# Reading the interface of a minibinder against a DUF2199 protein

The surface covered by this 71-residue minibinder was a patch of β-strands and neighbouring loops on a DUF2199 domain-containing protein from Bacillales. It presented a mixture of hydrophobic, polar and charged side chains.

Target sequence: MNFCNNCGSPVDTGWFDNSSIKQAPLILNDEVVLAHYKVPSNYCGQLVYFSQYAFPISEGGDMFYTPNYEWSIRLDGSPLAPYTSLDHIVNPWGIHGFPINIRLNGDNKIQLVVRCIKEKGNLSRVGGRLMGRYWYNGI

Starting binder: HHHDDDDDDLKALAFDLFVDHKPDAIIIYVLAPKGYDDSDLSDKQRKALRLIADVLRDFTGQQNVRVRFKN

This is the structural model for those sequences.
């Protein structure tokens, strides 16, 4: 088992920040990957923030929530509990996304994904951001 | 509502956008066909980009939000 036990020096610590805004999926079970990162081999990583954007649904709709979509964070293709659905996580102040702490090992792929969960989607565009850090695993 | 629906404006902007969060700026990269630039945008597409930029400014607190084309 690979354990990511070492913290790199400040010189060895890097940051990742991946974000996009794409057309929303409109058909049941269609998905869009909004952000992703793969931790390099021999590195440790940590996802520290995510953001989600929804543009717009109907007039007066909550642009951060939609009942027609499931937002998830996936590790190596599988949803992460408790982040299997992000619909219940809202930052109403909206400034810098949602602080989280997901530890990652080398070669792990982390993704922010939105899936249409109704017969018809109702957003024009969706966006998302993943931000974190990585450092050398010196063993 | 069949006129200035923001949803219709956002649908007219068909391009994927990638967002680069720099310390002092947010850069919205428009993935467009080779040779396409800001002079090729319709008024609806320009409005959609302004709406997206406004949301990013409000959500992040970063006021310096710029659009660039990747081609």
């Amino acid at each position: 088992m690979n354990f990511c036990n070492n913290c790199g020096s400040p010189v060895d610590t890097g940051w990742f920040d991946n974000s996009s805004i794409k057309q929303a999926p409109l058909i049941l079970n269609d998905e869009v990957v909004l952000a992703h990162y793969k931790v390099p081999s021999n590195y440790c990583g940590q996802l520290v923030y995510f953001s989600q954007y929804a543009f717009p649904i109907s007039e007066g709709g909550d642009m951060f929530y939609t009942p027609n979509y499931e937002w998830s964070i996936r590790l190596d293709g599988s949803p992460l509990a408790p982040y299997t659905s992000l619909d219940h996580i809202v930052n109403p102040w909206g400034i810098h996304g949602f602080p989280i702490n997901i530890r990652l090992n080398g070669d792990n792929k982390i993704q922010l994904v939105v899936r249409c969960i109704k017969e018809k989607g109702n957003l024009s565009r969706v966006g998302g951001r993943l931000m974190g850090r990585y450092w050398y695993n010196g063993i | 509502h069949h006129h200035d629906d923001d949803d219709d404006d956002l649908k007219a902007l068909a391009f994927d956008l990638f967002v680069d969060h720099k310390p002092d700026a947010i850069i919205i990269y428009v993935l467009a066909p080779k040779g396409y630039d800001d002079s090729d945008l319709s008024d609806k597409q320009r409005k959609a980009l302004r709406l997206i930029a406004d949301v990013l400014r409000d959500f992040t607190g970063q006021q310096n939000v710029r659009v660039r084309f990747k081609n």

Every structure here was predicted, and every verdict on binding came from computed assessments of those structures, not from measurement. Each round compared a variant with the parent sequence, the best design up to that point.

## 1. Asp16Lys

This swap reversed a charge in a binder loop. The starting design could not be placed reliably on the target, so Asp16 had no known partners. What the swap did to predicted binding was weaken it. The variant's placement was also uncertain, leaving the cause open.

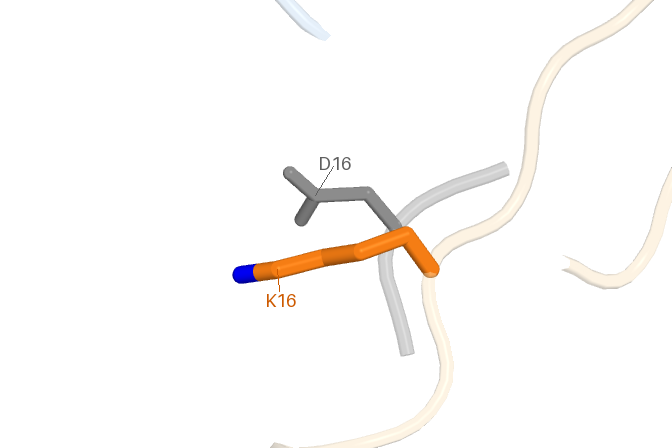
Asp16Lys, with the old binder overlaid on the new pose, the old side chain gray and the new orange; target residues, blue elsewhere, are too distant to appear. The close-ups each come from a single predicted structure, whose polar contacts are dashed; some don't hold up in repeat predictions, and the text doesn't count them.

## 2. Leu10Gln and Ala14Val

Binder Leu10, in the first helix, became polar, while loop residue Ala14 gained a branch. Neither had established contacts. The pair was predicted to bind worse. With no reliable structure and two swaps at once, neither could be singled out.

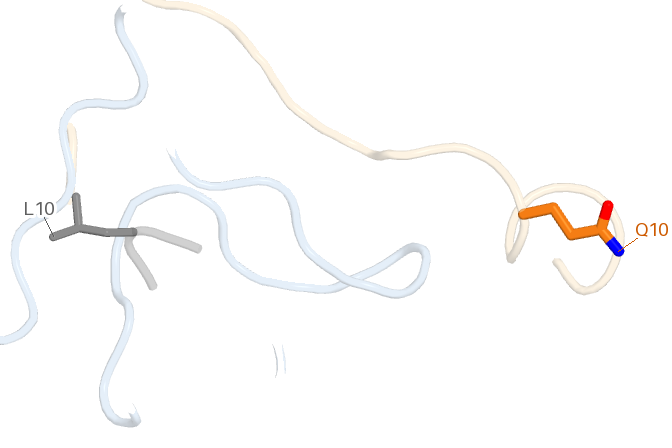
Leu10Gln, with the old binder overlaid on the new pose and no target residue in range.

## 3. Leu17Val

Leu17, in the binder's first strand and likewise without known partners, was shortened to valine. Leu17Val weakened modelled binding. Lost hydrophobic reach was a possible cause, but the complex was too uncertain to show it.

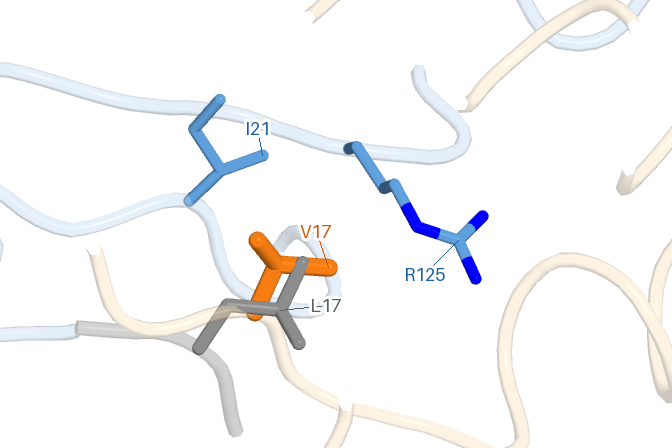
Leu17Val beside target Ile21 and Arg125.

## 4. Asp58Arg

Asp58, whose contacts were also unknown, went from negative to positive in the binder's second helix. Per the model, binding moved sharply upward, and this variant became the parent sequence.

The binder now had a credible placement, yet Arg58 only grazed target Ile57, too little to explain the gain. Removing an acid from an aspartate-rich binder may have improved its charge balance, and arginine generally suits helices better than aspartate does.

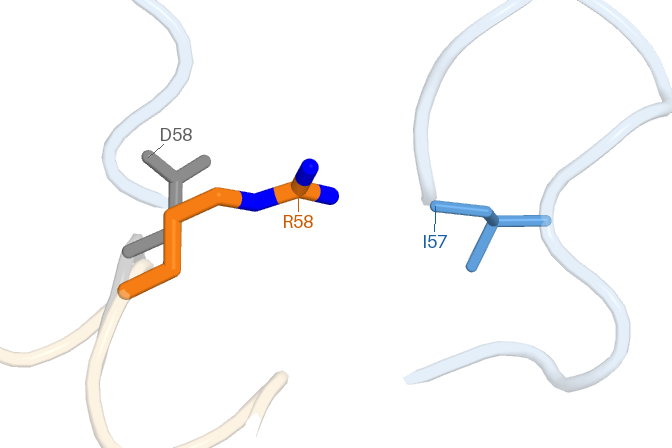
Asp58Arg beside target Ile57.

## 5. Leu17Phe

Binder Leu17 lay against target Ile21 and shared a backbone hydrogen bond with it, as paired strands do. I'd call its swap to phenylalanine a heavy loser for predicted binding. The binder no longer had a dependable position, perhaps because the rigid ring crowded the strand pairing.

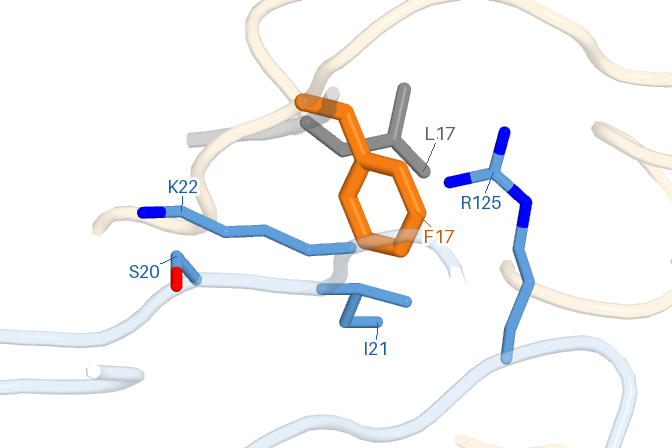
Leu17Phe overlaid on the parent's pose, with target Ser20, Ile21, Lys22 and Arg125.

## 6. Leu10Trp

Tryptophan replaced binder Leu10, which rested on target Phe55 and Pro56. What this did to computed binding was weaken it greatly. No trustworthy complex emerged, suggesting that this hydrophobic patch could not comfortably seat a double ring.

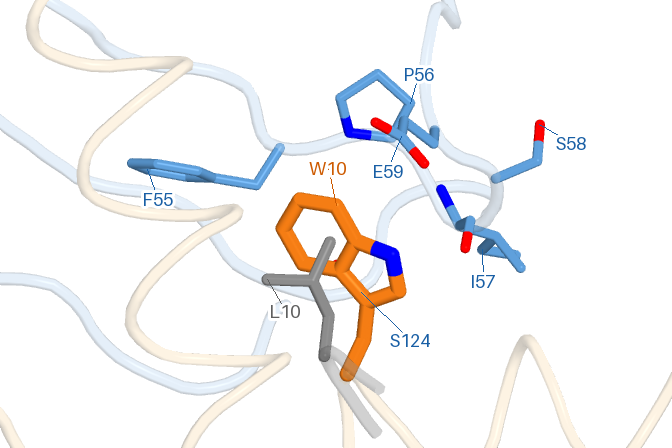
Leu10Trp among target residues including Phe55, Pro56 and Ser124.

## 7. Ile52Met

Ile52, in the binder's second helix, also leaned on target Phe55. With methionine there, the variant was expected to bind far worse, and its placement became uncertain. Both residues are hydrophobic, so shape probably mattered: branched isoleucine offers a firmer surface than flexible methionine.

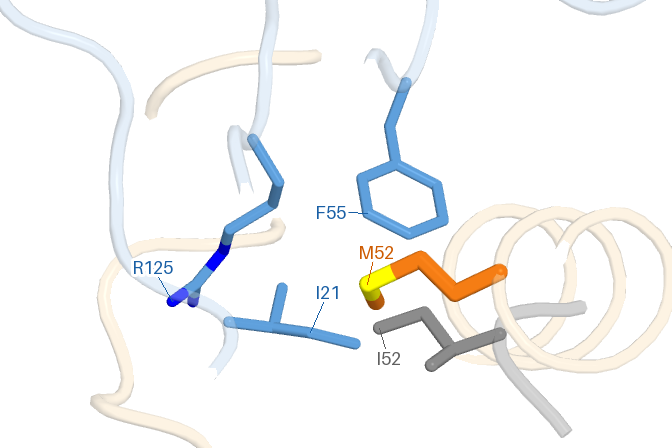
Ile52Met with target Ile21, Phe55 and Arg125.

## 8. Leu10Tyr and Val19Ile

Two binder residues grew: Leu10, on target Phe55 and Pro56, and strand residue Val19, which paired backbones with target Ser19 and touched Ser19, Ser20 and Ile21. Together the swaps greatly weakened predicted binding.

Ile19 kept valine's contacts. Tyr10 kept leucine's, reached target Ser124 and Arg125, and hydrogen-bonded to Arg125 through its backbone. Elsewhere, binder His21 gained a hydrogen bond to target Ser19, while binder Asp7 and Leu13 lost hold of target Ser124 and Arg125, respectively. Tyrosine may have displaced its neighbours, though the swaps' effects could not be separated.

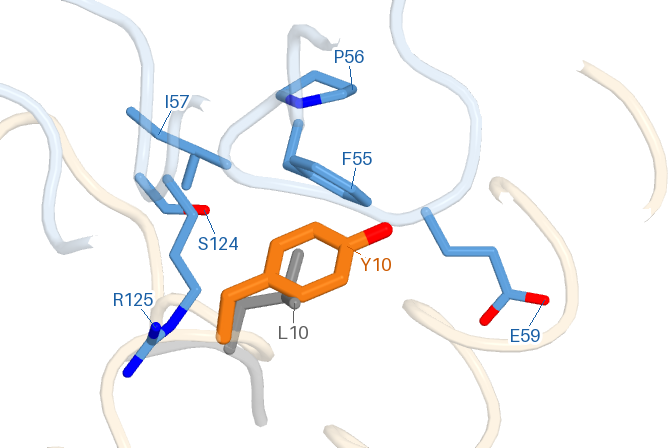
Leu10Tyr among target residues including Phe55, Pro56, Ser124 and Arg125.

## 9. Leu10Phe

Phenylalanine next replaced binder Leu10 against target Phe55 and Pro56. Modelled binding moved steeply downward, and the binder could not be placed with confidence. Every variant with a ring here had fared badly, suggesting that the patch preferred leucine's smaller, aliphatic shape.

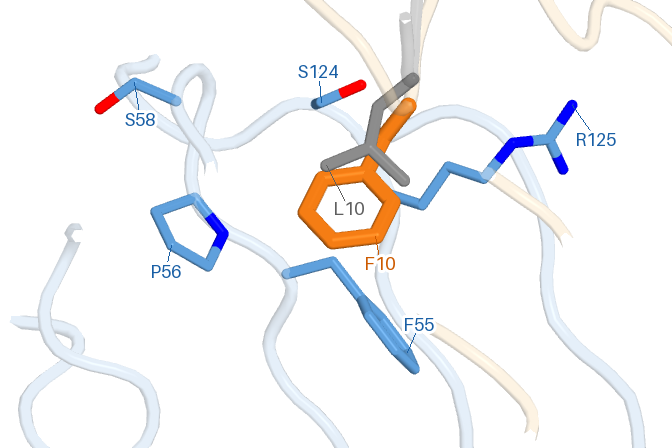
Leu10Phe with target Phe55, Pro56, Ser58, Ser124 and Arg125.

## 10. Leu17Arg

This swap put a positive charge where binder Leu17 met target Ile21. I'd call it a severe loss for predicted binding. No reliable arrangement remained. With valine and phenylalanine also disfavoured, the position seemed to need both leucine's size and its nonpolar character.

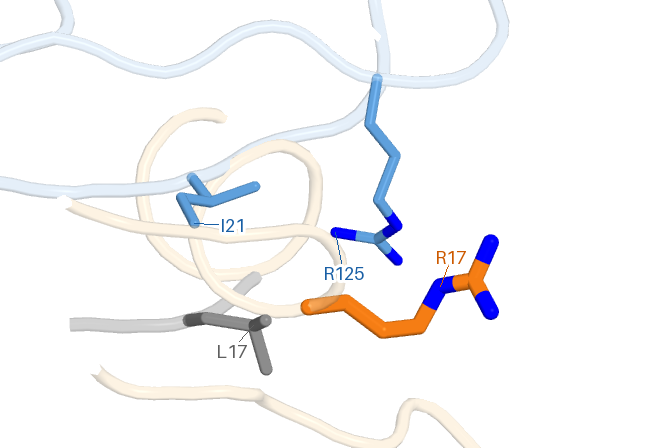
Leu17Arg overlaid on the parent's pose, with target Ile21 and Arg125.

## 11. Phe18Glu and Phe59Asp

Two binder rings became acids. Phe18, in the first strand, only brushed target Asn18, Ser19 and Ser20, while Phe59, in the second helix, sat against target Met63 and Ile95. What the pair did to predicted binding was strengthen it, and both swaps entered the parent sequence.

Glu18 stayed peripheral. Asp59 nestled against target Tyr53 and His96, hydrogen-bonding to the tyrosine and to the histidine's backbone. Binder Ala14 and Asp16 also gained hydrogen bonds to target Gln23, and binder Ile52 reached target Ile21. A carboxylate accepting two hydrogen bonds offered a plausible explanation, but neither swap was tested alone.

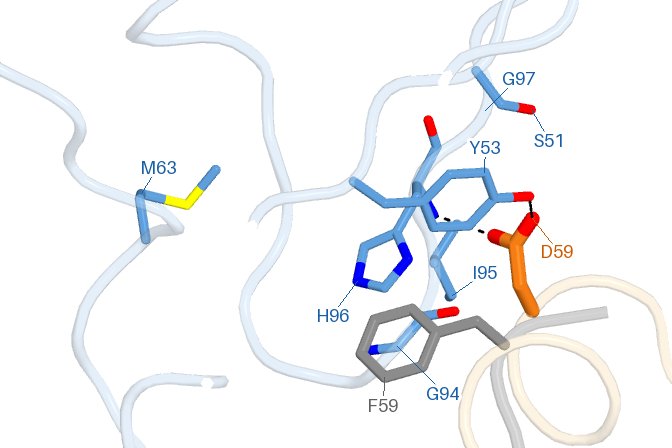
Phe59Asp among target residues including Tyr53, Met63, Ile95 and His96.

## 12. Asp59Gln

Binder Asp59, bonded to target Tyr53 and His96, became a longer, neutral amide. This variant was computed to bind far worse. Gln59 touched target Tyr53 and Met63 but made neither hydrogen bond. The binder shifted, losing its bonds to target Gln23 and the contact between its Leu10 and target Phe55. The short acid may therefore have helped to position the whole interface.

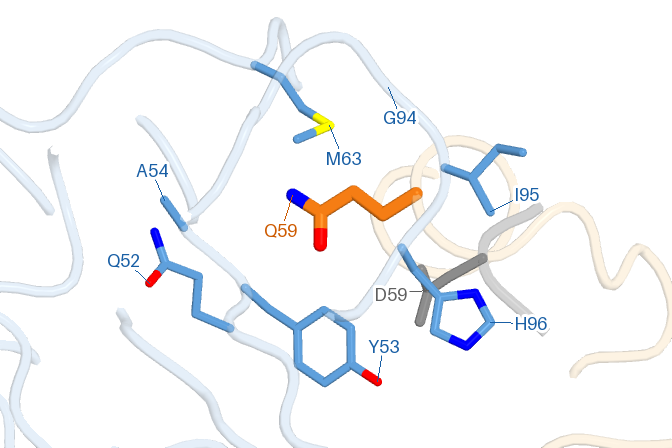
Asp59Gln among target residues including Tyr53, Met63 and His96.

## 13. Asp9Ala

Asp9, in the binder's first helix, had no lasting contact with the target. Asp9Ala improved predicted binding and was carried into the parent sequence. Ala9 had no steady partner either, so contacts did not explain the result. Alanine may have stabilised the helix beside Leu10 or eased repulsion within a run of aspartates.

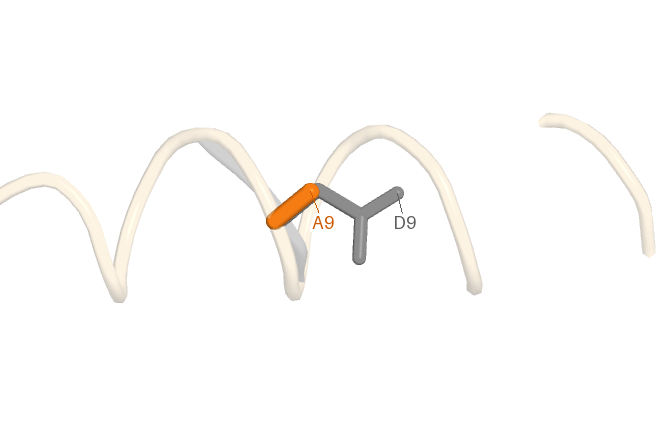
Asp9Ala, with no target residue near enough to draw.

## 14. Leu10Gln

Glutamine, this time alone, replaced binder Leu10 on target Phe55 and Pro56. Per the model, binding moved downward. Gln10 kept Phe55 and hydrogen-bonded to target Arg125 but left Pro56, and binder Val55 lost target Ile57. New hydrogen bonds, here and elsewhere, apparently did not repay the lost packing, perhaps because polar groups must give up water to form them.

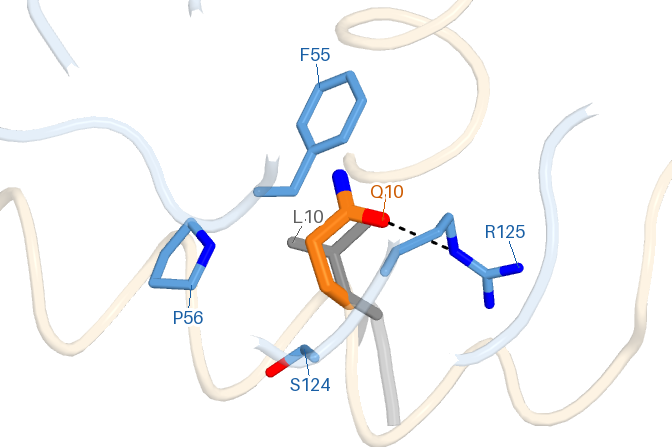
Leu10Gln with target Phe55, Pro56, Ser124 and Arg125.

## 15. Thr60Val

Thr60, in the binder's second helix, just skimmed target Arg129, and this swap traded its hydroxyl for a methyl. I'd call it a big loser for modelled binding. Val60 made the same faint contact, so the interface offered no explanation. The hydroxyl may have supported the binder's own fold.

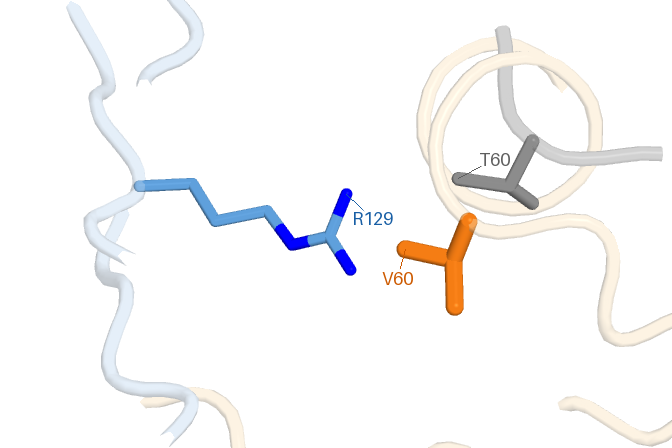
Thr60Val beside target Arg129.

## 16. Asp59His

Histidine replaced binder Asp59, the hydrogen-bond partner of target Tyr53 and His96. Its effect on predicted binding was to weaken it. His59 still touched both residues but bonded to neither. Binder Asp7 gained contacts with target Ile57 and Ser58, while binder His21, Ile52 and Val55 each lost one. As with glutamine, occupying the site seemed no substitute for aspartate's hydrogen bonds.

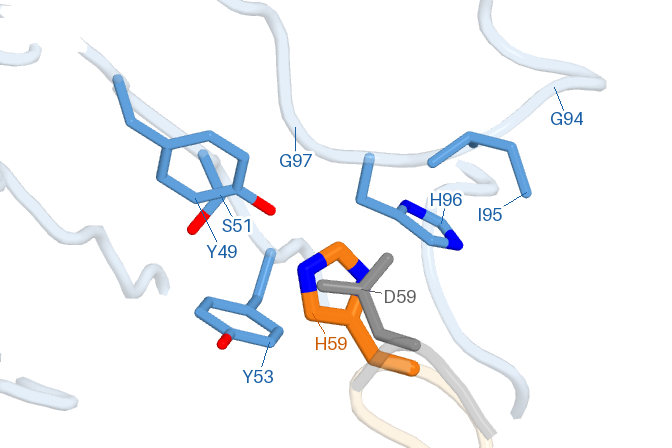
Asp59His among target residues including Tyr49, Tyr53 and His96.

## 17. His21Leu and Asp59Met

Two polar binder residues became hydrophobic: strand residue His21, which lay against target Asp17 and Arg129, and Asp59, bonded to target Tyr53 and His96. The variant was predicted to bind far worse, and its position became unclear. Both new side chains were probably poor matches for those polar partners, though their separate costs were unknown.

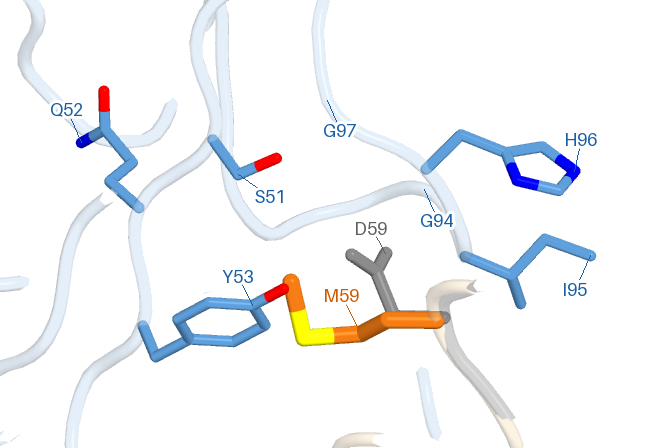
Asp59Met overlaid on the parent's pose, near target residues including Ser51, Tyr53 and His96.

## 18. Phe15Glu

Binder loop residue Phe15 hydrogen-bonded through its backbone to target Arg125. Phe15Glu greatly weakened computed binding. That bond survived and others appeared elsewhere, but binder Leu13 lost its packing against Arg125, and binder Val19 and Leu56 both came off target Ile21. The ring may have braced the binder's hydrophobic side chains from within.

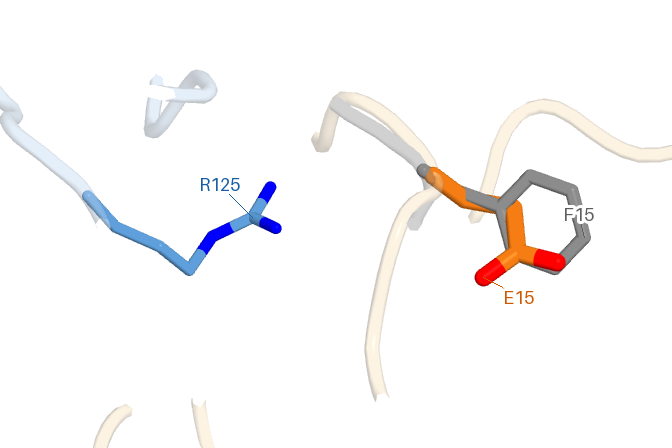
Phe15Glu beside target Arg125.

## The resulting design and the target's preferences

The best design was the round 13 variant, carrying Asp9Ala, Phe18Glu, Asp58Arg and Phe59Asp. It was predicted to bind far better than the start, with a confidently modelled interface.

Final binder: HHHDDDDDALKALAFDLEVDHKPDAIIIYVLAPKGYDDSDLSDKQRKALRLIADVLRRDTGQQNVRVRFKN

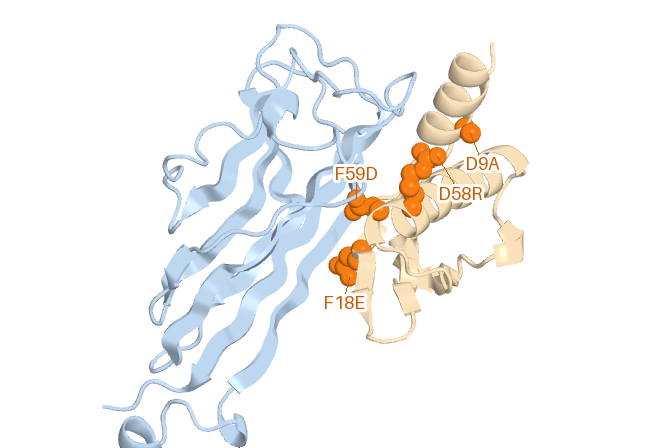
The whole final complex, with the target pale blue, the binder pale orange and side chains differing from the start as orange spheres.

The predictions favoured a binder strand pairing through Leu17 and Val19 with target Ile21 and Ser19, flanked by a loop bonding to target Gln23 and Arg125. They also favoured branched aliphatic side chains, with binder Leu10 on target Phe55 and Pro56, and binder Ile52, Val55 and Leu56 spanning target Ile21, Tyr53 and Phe55. At binder position 59, they preferred a short acid bonding to target Tyr53 and the His96 backbone.

Binder residues with little side-chain contact mattered too, with the models preferring Ala9, Phe15, Arg58 and Thr60. They argued against rings or glutamine at position 10, a change of size or charge at 17, methionine at 52, and giving up aspartate's hydrogen bonds at 59.